# Mutating a minibinder against a NUDIX domain-containing protein

The target was a NUDIX domain-containing protein.

Target sequence: MKIRTAARVVLLNAAGEVFLLHARDLHDDSRRWWLTCGGGAEMGETPQQTAARELAEETGLVCEPAELLGPLATRRAVIEFTERTLHQDEVFFGLVSEDEFDLADAVWTEVEKRSIVGGRWWSQDELRRTTATVYPSRLTELMDLVRSGTAPAVPLVLD

Starting binder sequence: LSPKERERIYMLQTRAIKTLVKNYLRSKGVNTDDVDISVFEYNDGTIDVNASVGGKTYFFEVDVADPEGLDGDEIPASVFVIRKVRVV

Predicted starting complex, target first:
């Protein structure tokens, strides 16, 4: 089984809300989900480098890889595109940022431009009430870790 | 190998793969001056390349043609070979 490494960032603002991207299936607009910033590792990158690069690309926020809290968690994701199935080992990091950003300043790839329909901040209360599909599972636990500034000794394993 | 030596080897491999992909695109009449290329490696050593230019994205599957050339002082594009190309 062919598996790509990926890194994700649980990005919080000063109010403790998490930034999520809104994605859609290119061939079925009714299939939508929310997910943390992040993506696949490029050749030779550490997970921290992947996370920092993806964050800058998707939000314009620049950080050093060493500024990221984590690893917080890991997840084996199955990403189904209409043309192929991608298996991805994801590592989650955290960051609190007081900087504001505008998605119009993001430098998204051509594929992302077609599949990403937007992004916004979510409160923990919204996450608990929502019926929308949100990845990863247990996101509010990760948000708590990021707010506390505490990475667990052993990263959480998520579904 | 030291972390710095490993980083240099990855840089040389990535440069070779990008050269291979640019040469392919040029052979098809594509101007590569502003191409955006990302190189991904999988756990089994297979390599995928995304190249965006001119409003199109090209997806390449790349294999190692010369494994003995992977870690030299110079790594020519001929170490790698394009196996499959598709365009979106």

All structures and effects on binding described here were computed, so they are plausible estimates rather than measurements.

## 1. S52K

Binder S52, on strand 2, only grazed target E110 before it was changed to lysine. The mutant came out behind the starting design in the prediction. It could not be placed on the target with confidence, leaving no evidence that the new positive charge paired with the nearby glutamate.

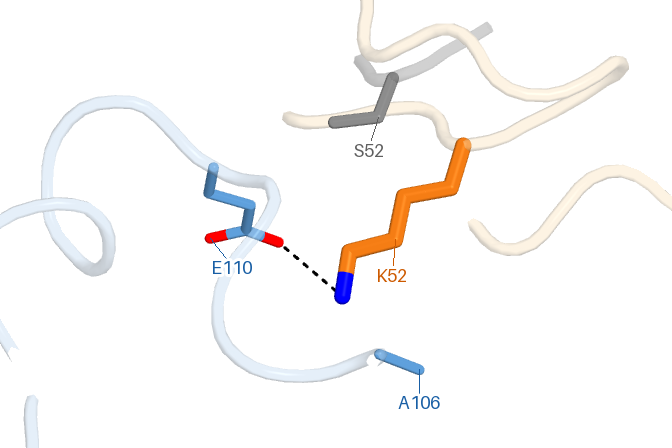
S52K beside target A106 and E110, with the old side chain gray, the new one orange and target residues blue. In every panel, a dashed line is a polar contact in that particular model; the text goes by what most predictions agree on, which may be fewer bonds.

## 2. E41W

Tryptophan replaced binder E41, a strand 1 residue that rested against target M43. In the prediction, this mutant fell far behind the starting design. No reliable binding arrangement emerged, perhaps because the large indole ring did not fit where the strand met the target.

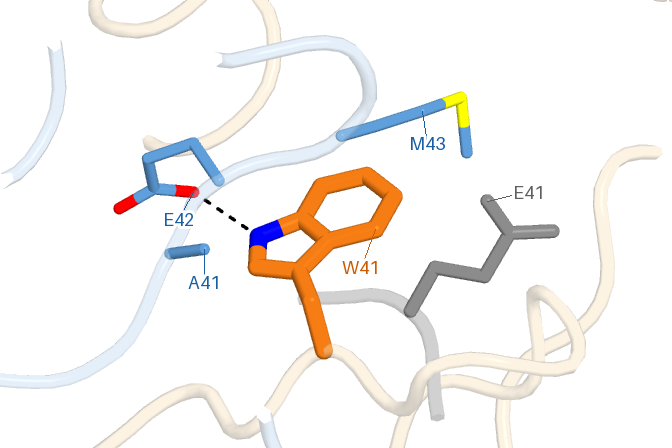
E41W with target A41, E42 and M43.

## 3. N43R

The binder's loop residue N43 lay against target I3 and hydrogen-bonded to its backbone through both main chain and side chain. Mutation to arginine put the design far behind the start in the prediction. Its placement was uncertain; arginine was probably too long to reproduce the hydrogen bond made by the short amide.

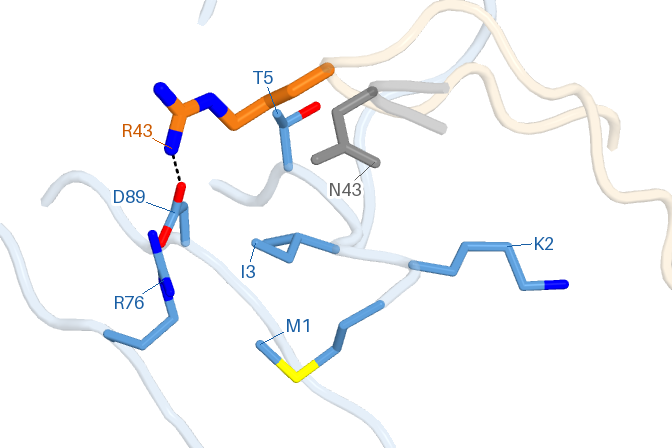
N43R among target residues including M1, K2 and I3.

## 4. N43V

Valine, compact and nonpolar, was substituted for the same binder asparagine beside target I3. This mutant also came out far behind the starting design in the prediction, with no dependable pose. Valine kept the backbone groups but had no side-chain donor or acceptor, suggesting that small size alone was insufficient.

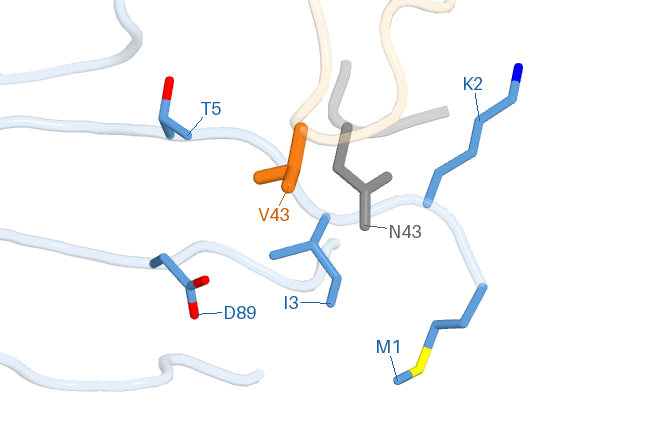
N43V near target K2, I3 and T5.

## 5. T14F

On the binder's helix 1, T14 made marginal contact with target M43 and was changed to phenylalanine. The prediction left the mutant far behind the start, and the complex was poorly defined. Aromatic rings often pack well against methionine, but this one may have crowded the binder residues already gathered around target M43.

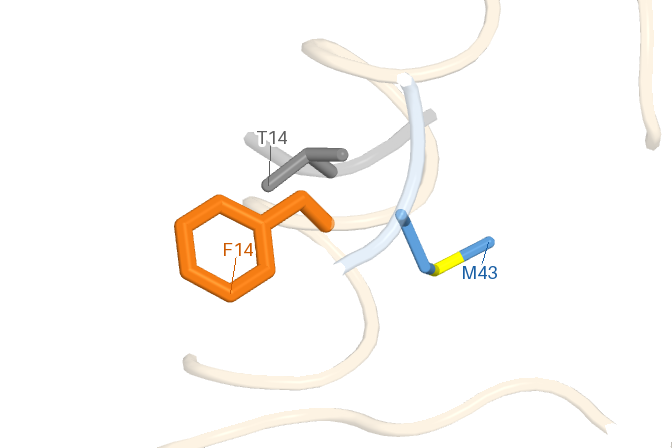
T14F next to target M43.

## 6. N43L

Leucine took the place of binder N43, the hydrogen-bonding partner of target I3. The mutant finished far behind the starting design in the prediction and had no trustworthy pose. Because leucine roughly resembles asparagine in shape, the result pointed to the polar amide as the missing feature.

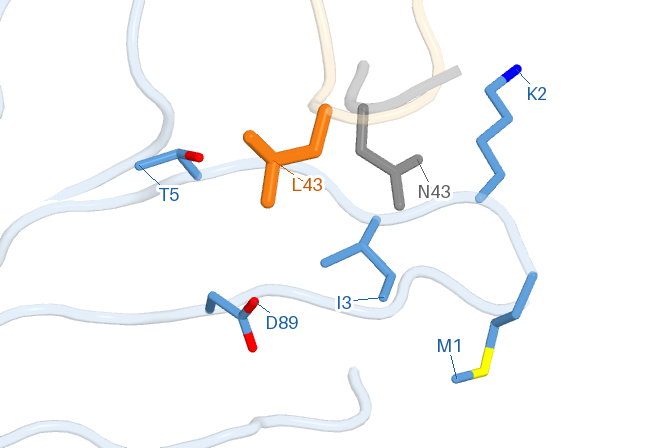
N43L laid onto the earlier design's pose, near target K2, I3 and T5.

## 7. T14M and V88Q

This mutant combined methionine at binder T14, which brushed target M43, with glutamine at V88 on the binder's strand 4, which just reached target R114. The pair came out behind the start in the prediction. The modelled complex was too uncertain to explain the loss, and neither mutation could be blamed separately.

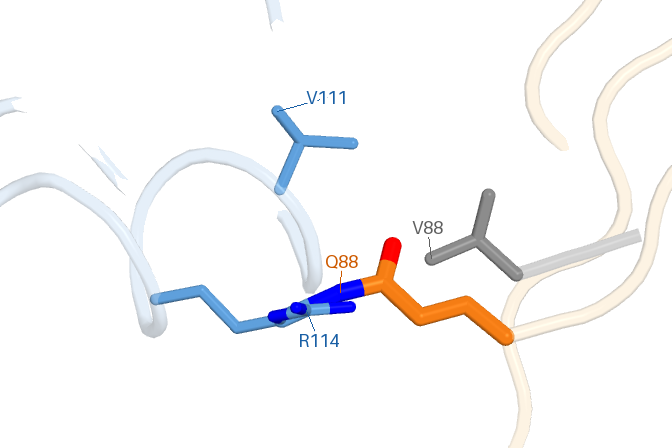
V88Q with target V111 and R114.

## 8. D48N

Binder D48, on strand 2, formed salt bridges with target K2 and R84. Exchanging it for asparagine sent the mutant far behind the starting design in the prediction. No clear pose remained. Since the mutation removed the charge while nearly preserving the shape, those salt bridges probably helped anchor the binder.

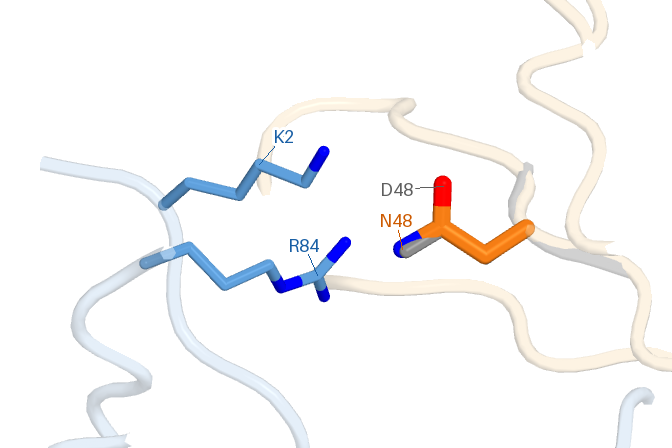
D48N overlaid on the earlier design's pose, with target K2 and R84.

## 9. E41P

Proline was introduced at binder E41, on the strand lying against target M43. The mutant came out far ahead of the start in the prediction and became the best design so far. Binder P41 contacted both E42 and M43 of the target. Its ring may have held the backbone in a suitable shape, and removing a negative charge near target E42 may also have helped.

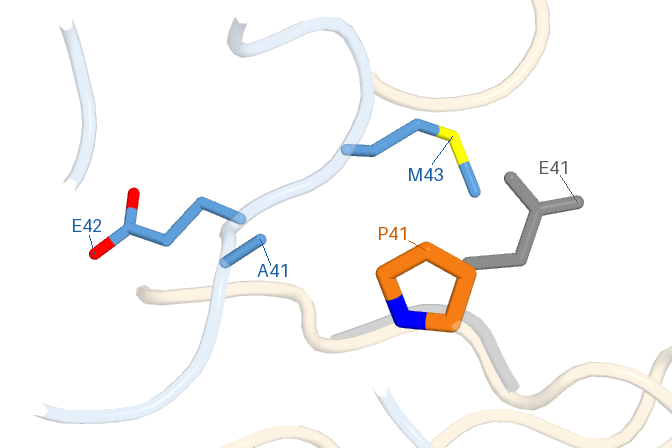
E41P alongside target A41, E42 and M43.

## 10. N43W

With E41P carried forward, binder N43 touched target K2 and I3 and still hydrogen-bonded to the latter. Changing it to tryptophan left the mutant far behind the best design so far in the prediction. The binder lacked a convincing placement, again consistent with a need for the small amide.

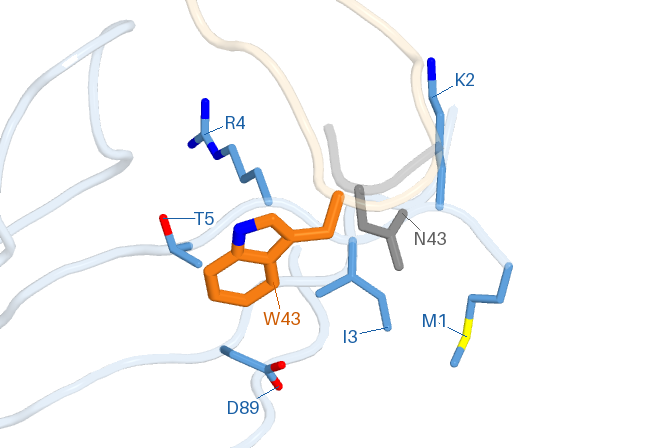
N43W superimposed on the earlier design's pose, near target K2, I3 and R4.

## 11. P41I

Binder P41, nestled against target E42 and M43, was replaced with isoleucine. In the prediction, the mutant dropped far behind the best design so far, and its contacts could not be assigned reliably. Isoleucine is also uncharged and nonpolar, so proline's advantage probably depended on its compact ring and restricted backbone.

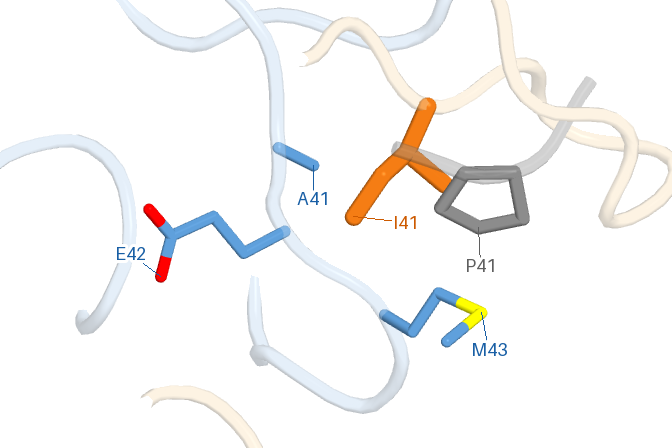
P41I beside target A41, E42 and M43.

## 12. Y10M and F59I

Two aromatic binder residues changed together: Y10 on helix 1, which contacted target M43 and G44, and F59 on strand 3, which contacted target V111. The mutant came out about level with the best design so far in the prediction and was not kept. Binder M10 retained only target G44, while binder I59 had no consistent partner. Neither ring appeared essential.

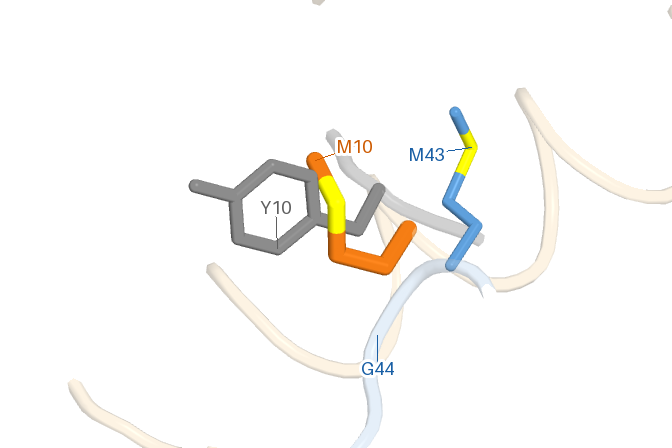
Y10M with target M43 and G44.

## 13. S38R and T46S

Arginine replaced S38 on the binder's strand 1, which touched and hydrogen-bonded to target E42, while serine replaced T46 on its strand 2, which skimmed target K2. The pair came out ahead in the prediction and joined E41P in the best design so far.

Binder R38 formed salt bridges with target E42 and E57, despite the nearby positive charge of target R53. Binder S46 remained peripheral, and binder F59 gained a contact with target T82. The salt bridges were the likeliest explanation, although neither mutation was tested alone.

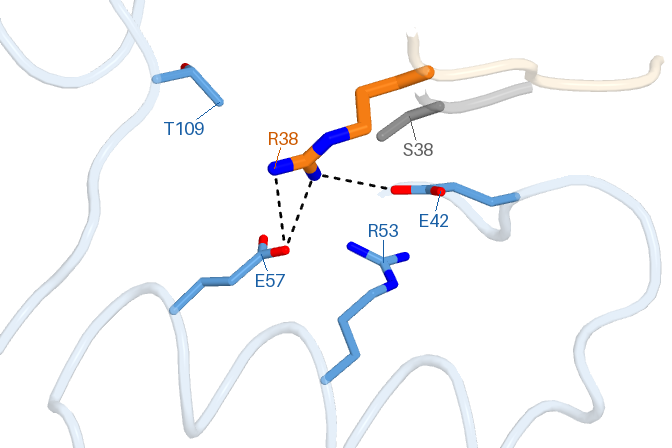
S38R among target E42, R53, E57 and T109.

## 14. N43M and D44W

In the binder's loop, methionine replaced N43, which hydrogen-bonded to target I3, and tryptophan replaced D44, which scarcely met target K2. The prediction put this mutant far behind the best design so far, without a settled pose. Loss of the amide could have accounted for this, but the tryptophan's share was unknown.

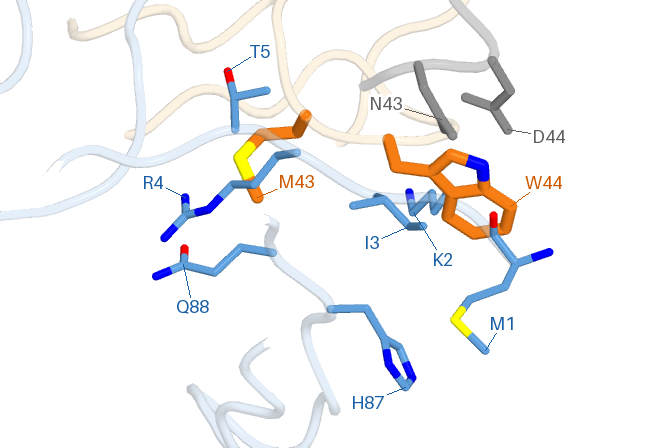
N43M and D44W laid onto the earlier design's pose, near target K2, I3, R4 and H87.

## 15. T57I

Binder T57, on strand 3, leaned against target V111 and was mutated to isoleucine. The mutant moved ahead in the prediction, becoming the best design so far.

Binder I57 contacted target E110, V111 and R114. Isoleucine kept the branching that suits a strand, and its larger nonpolar surface probably fitted the valine and the carbon portions of its charged neighbors on this target helix. Elsewhere, binder G55 gained a backbone hydrogen bond to target R114 and binder R86 a salt bridge with target E83, while binder F59 lost contact with target T82.

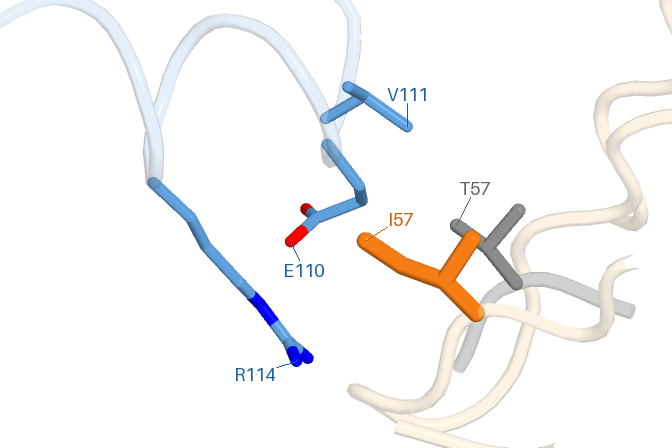
T57I with target E110, V111 and R114.

## 16. I47F

Phenylalanine was placed at I47 on the binder's strand 2, which at this stage had no persistent target contact. The prediction showed a near tie with the best design so far, and the mutation was not retained. Binder F47 reached target M43 while binder Y10 lost it, and binder D48 and E61 gained salt bridges with target R4 and K2, respectively. The gains and the loss may have offset each other.

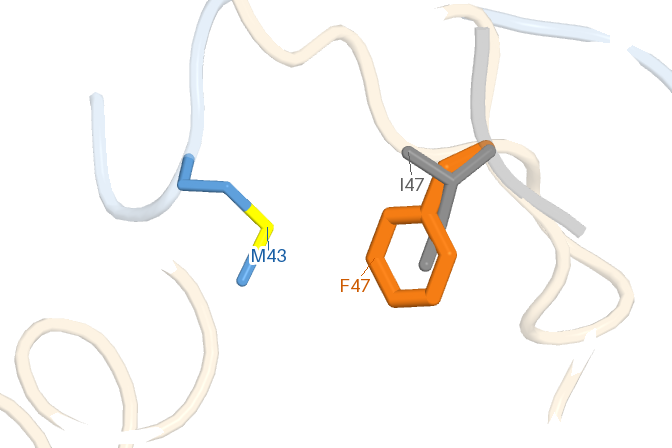
I47F beside target M43.

## 17. Y10D and Y42F

Binder Y10, against target M43 and G44, became aspartate, while Y42 on the binder's strand 1, against target K2, I3, R4 and L86, became phenylalanine. This mutant ran roughly even with the best design so far in the prediction, and neither mutation was carried forward.

Binder F42 kept the tyrosine's contacts, suggesting that the hydroxyl was dispensable, whereas binder D10 touched only target G44. Binder I17 picked up target M43, possibly compensating, and the salt bridge between binder R86 and target E83 disappeared.

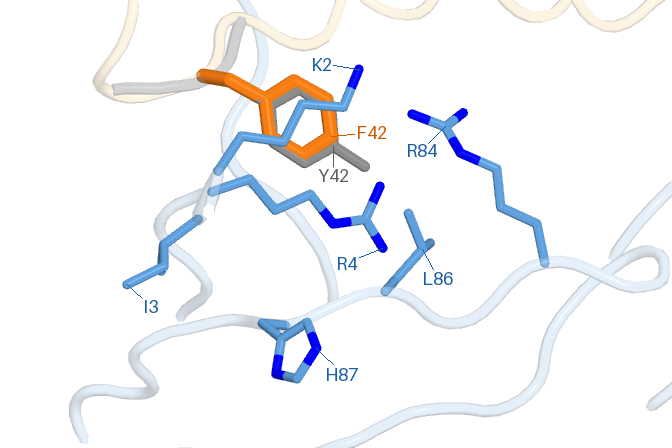
Y42F among target residues including K2, I3, R4 and L86.

## The final design and the target's preferences

The best design overall was mutant 15, carrying S38R, E41P, T46S and T57I. It came out far ahead of the start in the prediction, with a confidently modelled interface.

Final binder sequence: LSPKERERIYMLQTRAIKTLVKNYLRSKGVNTDDVDIRVFPYNDGSIDVNASVGGKIYFFEVDVADPEGLDGDEIPASVFVIRKVRVV

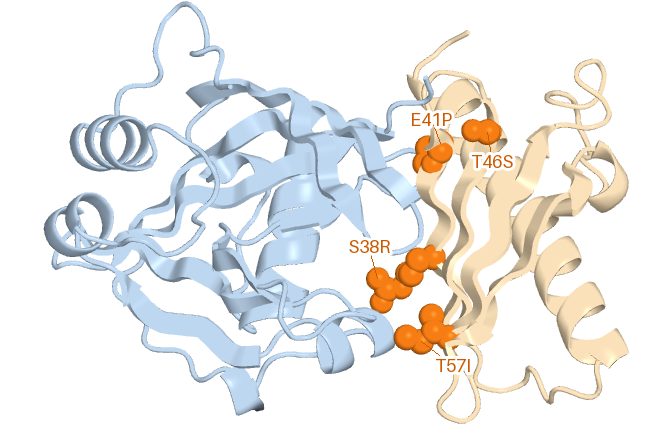
The whole final complex, with the target pale blue, the binder pale orange and side chains that differ from the start as orange spheres.

The predictions favored an interface built around the binder's strand 1 and the following loop. Binder V39 shared a backbone hydrogen bond with target M43, binder F40 lay against target G40 and E42, and proline was the best residue tried at binder position 41. Either tyrosine or phenylalanine served at binder position 42, while position 43 called for asparagine to hydrogen-bond with the backbone of target I3.

Around this core, the predictions favored a negative charge at binder position 48, facing target K2 and R84, and a branched nonpolar residue at binder position 57, facing target V111. Arginine at binder position 38 probably suited target E42 and E57, though it was only tested with T46S. Binder positions 10, 47 and 59 tolerated the replacements tried.

The changes to avoid, according to the predictions, were replacing binder N43, neutralizing binder D48, and putting tryptophan or isoleucine at binder position 41. Larger side chains at lightly touching binder positions were also disfavored in T14F, S52K and the pairing of T14M with V88Q.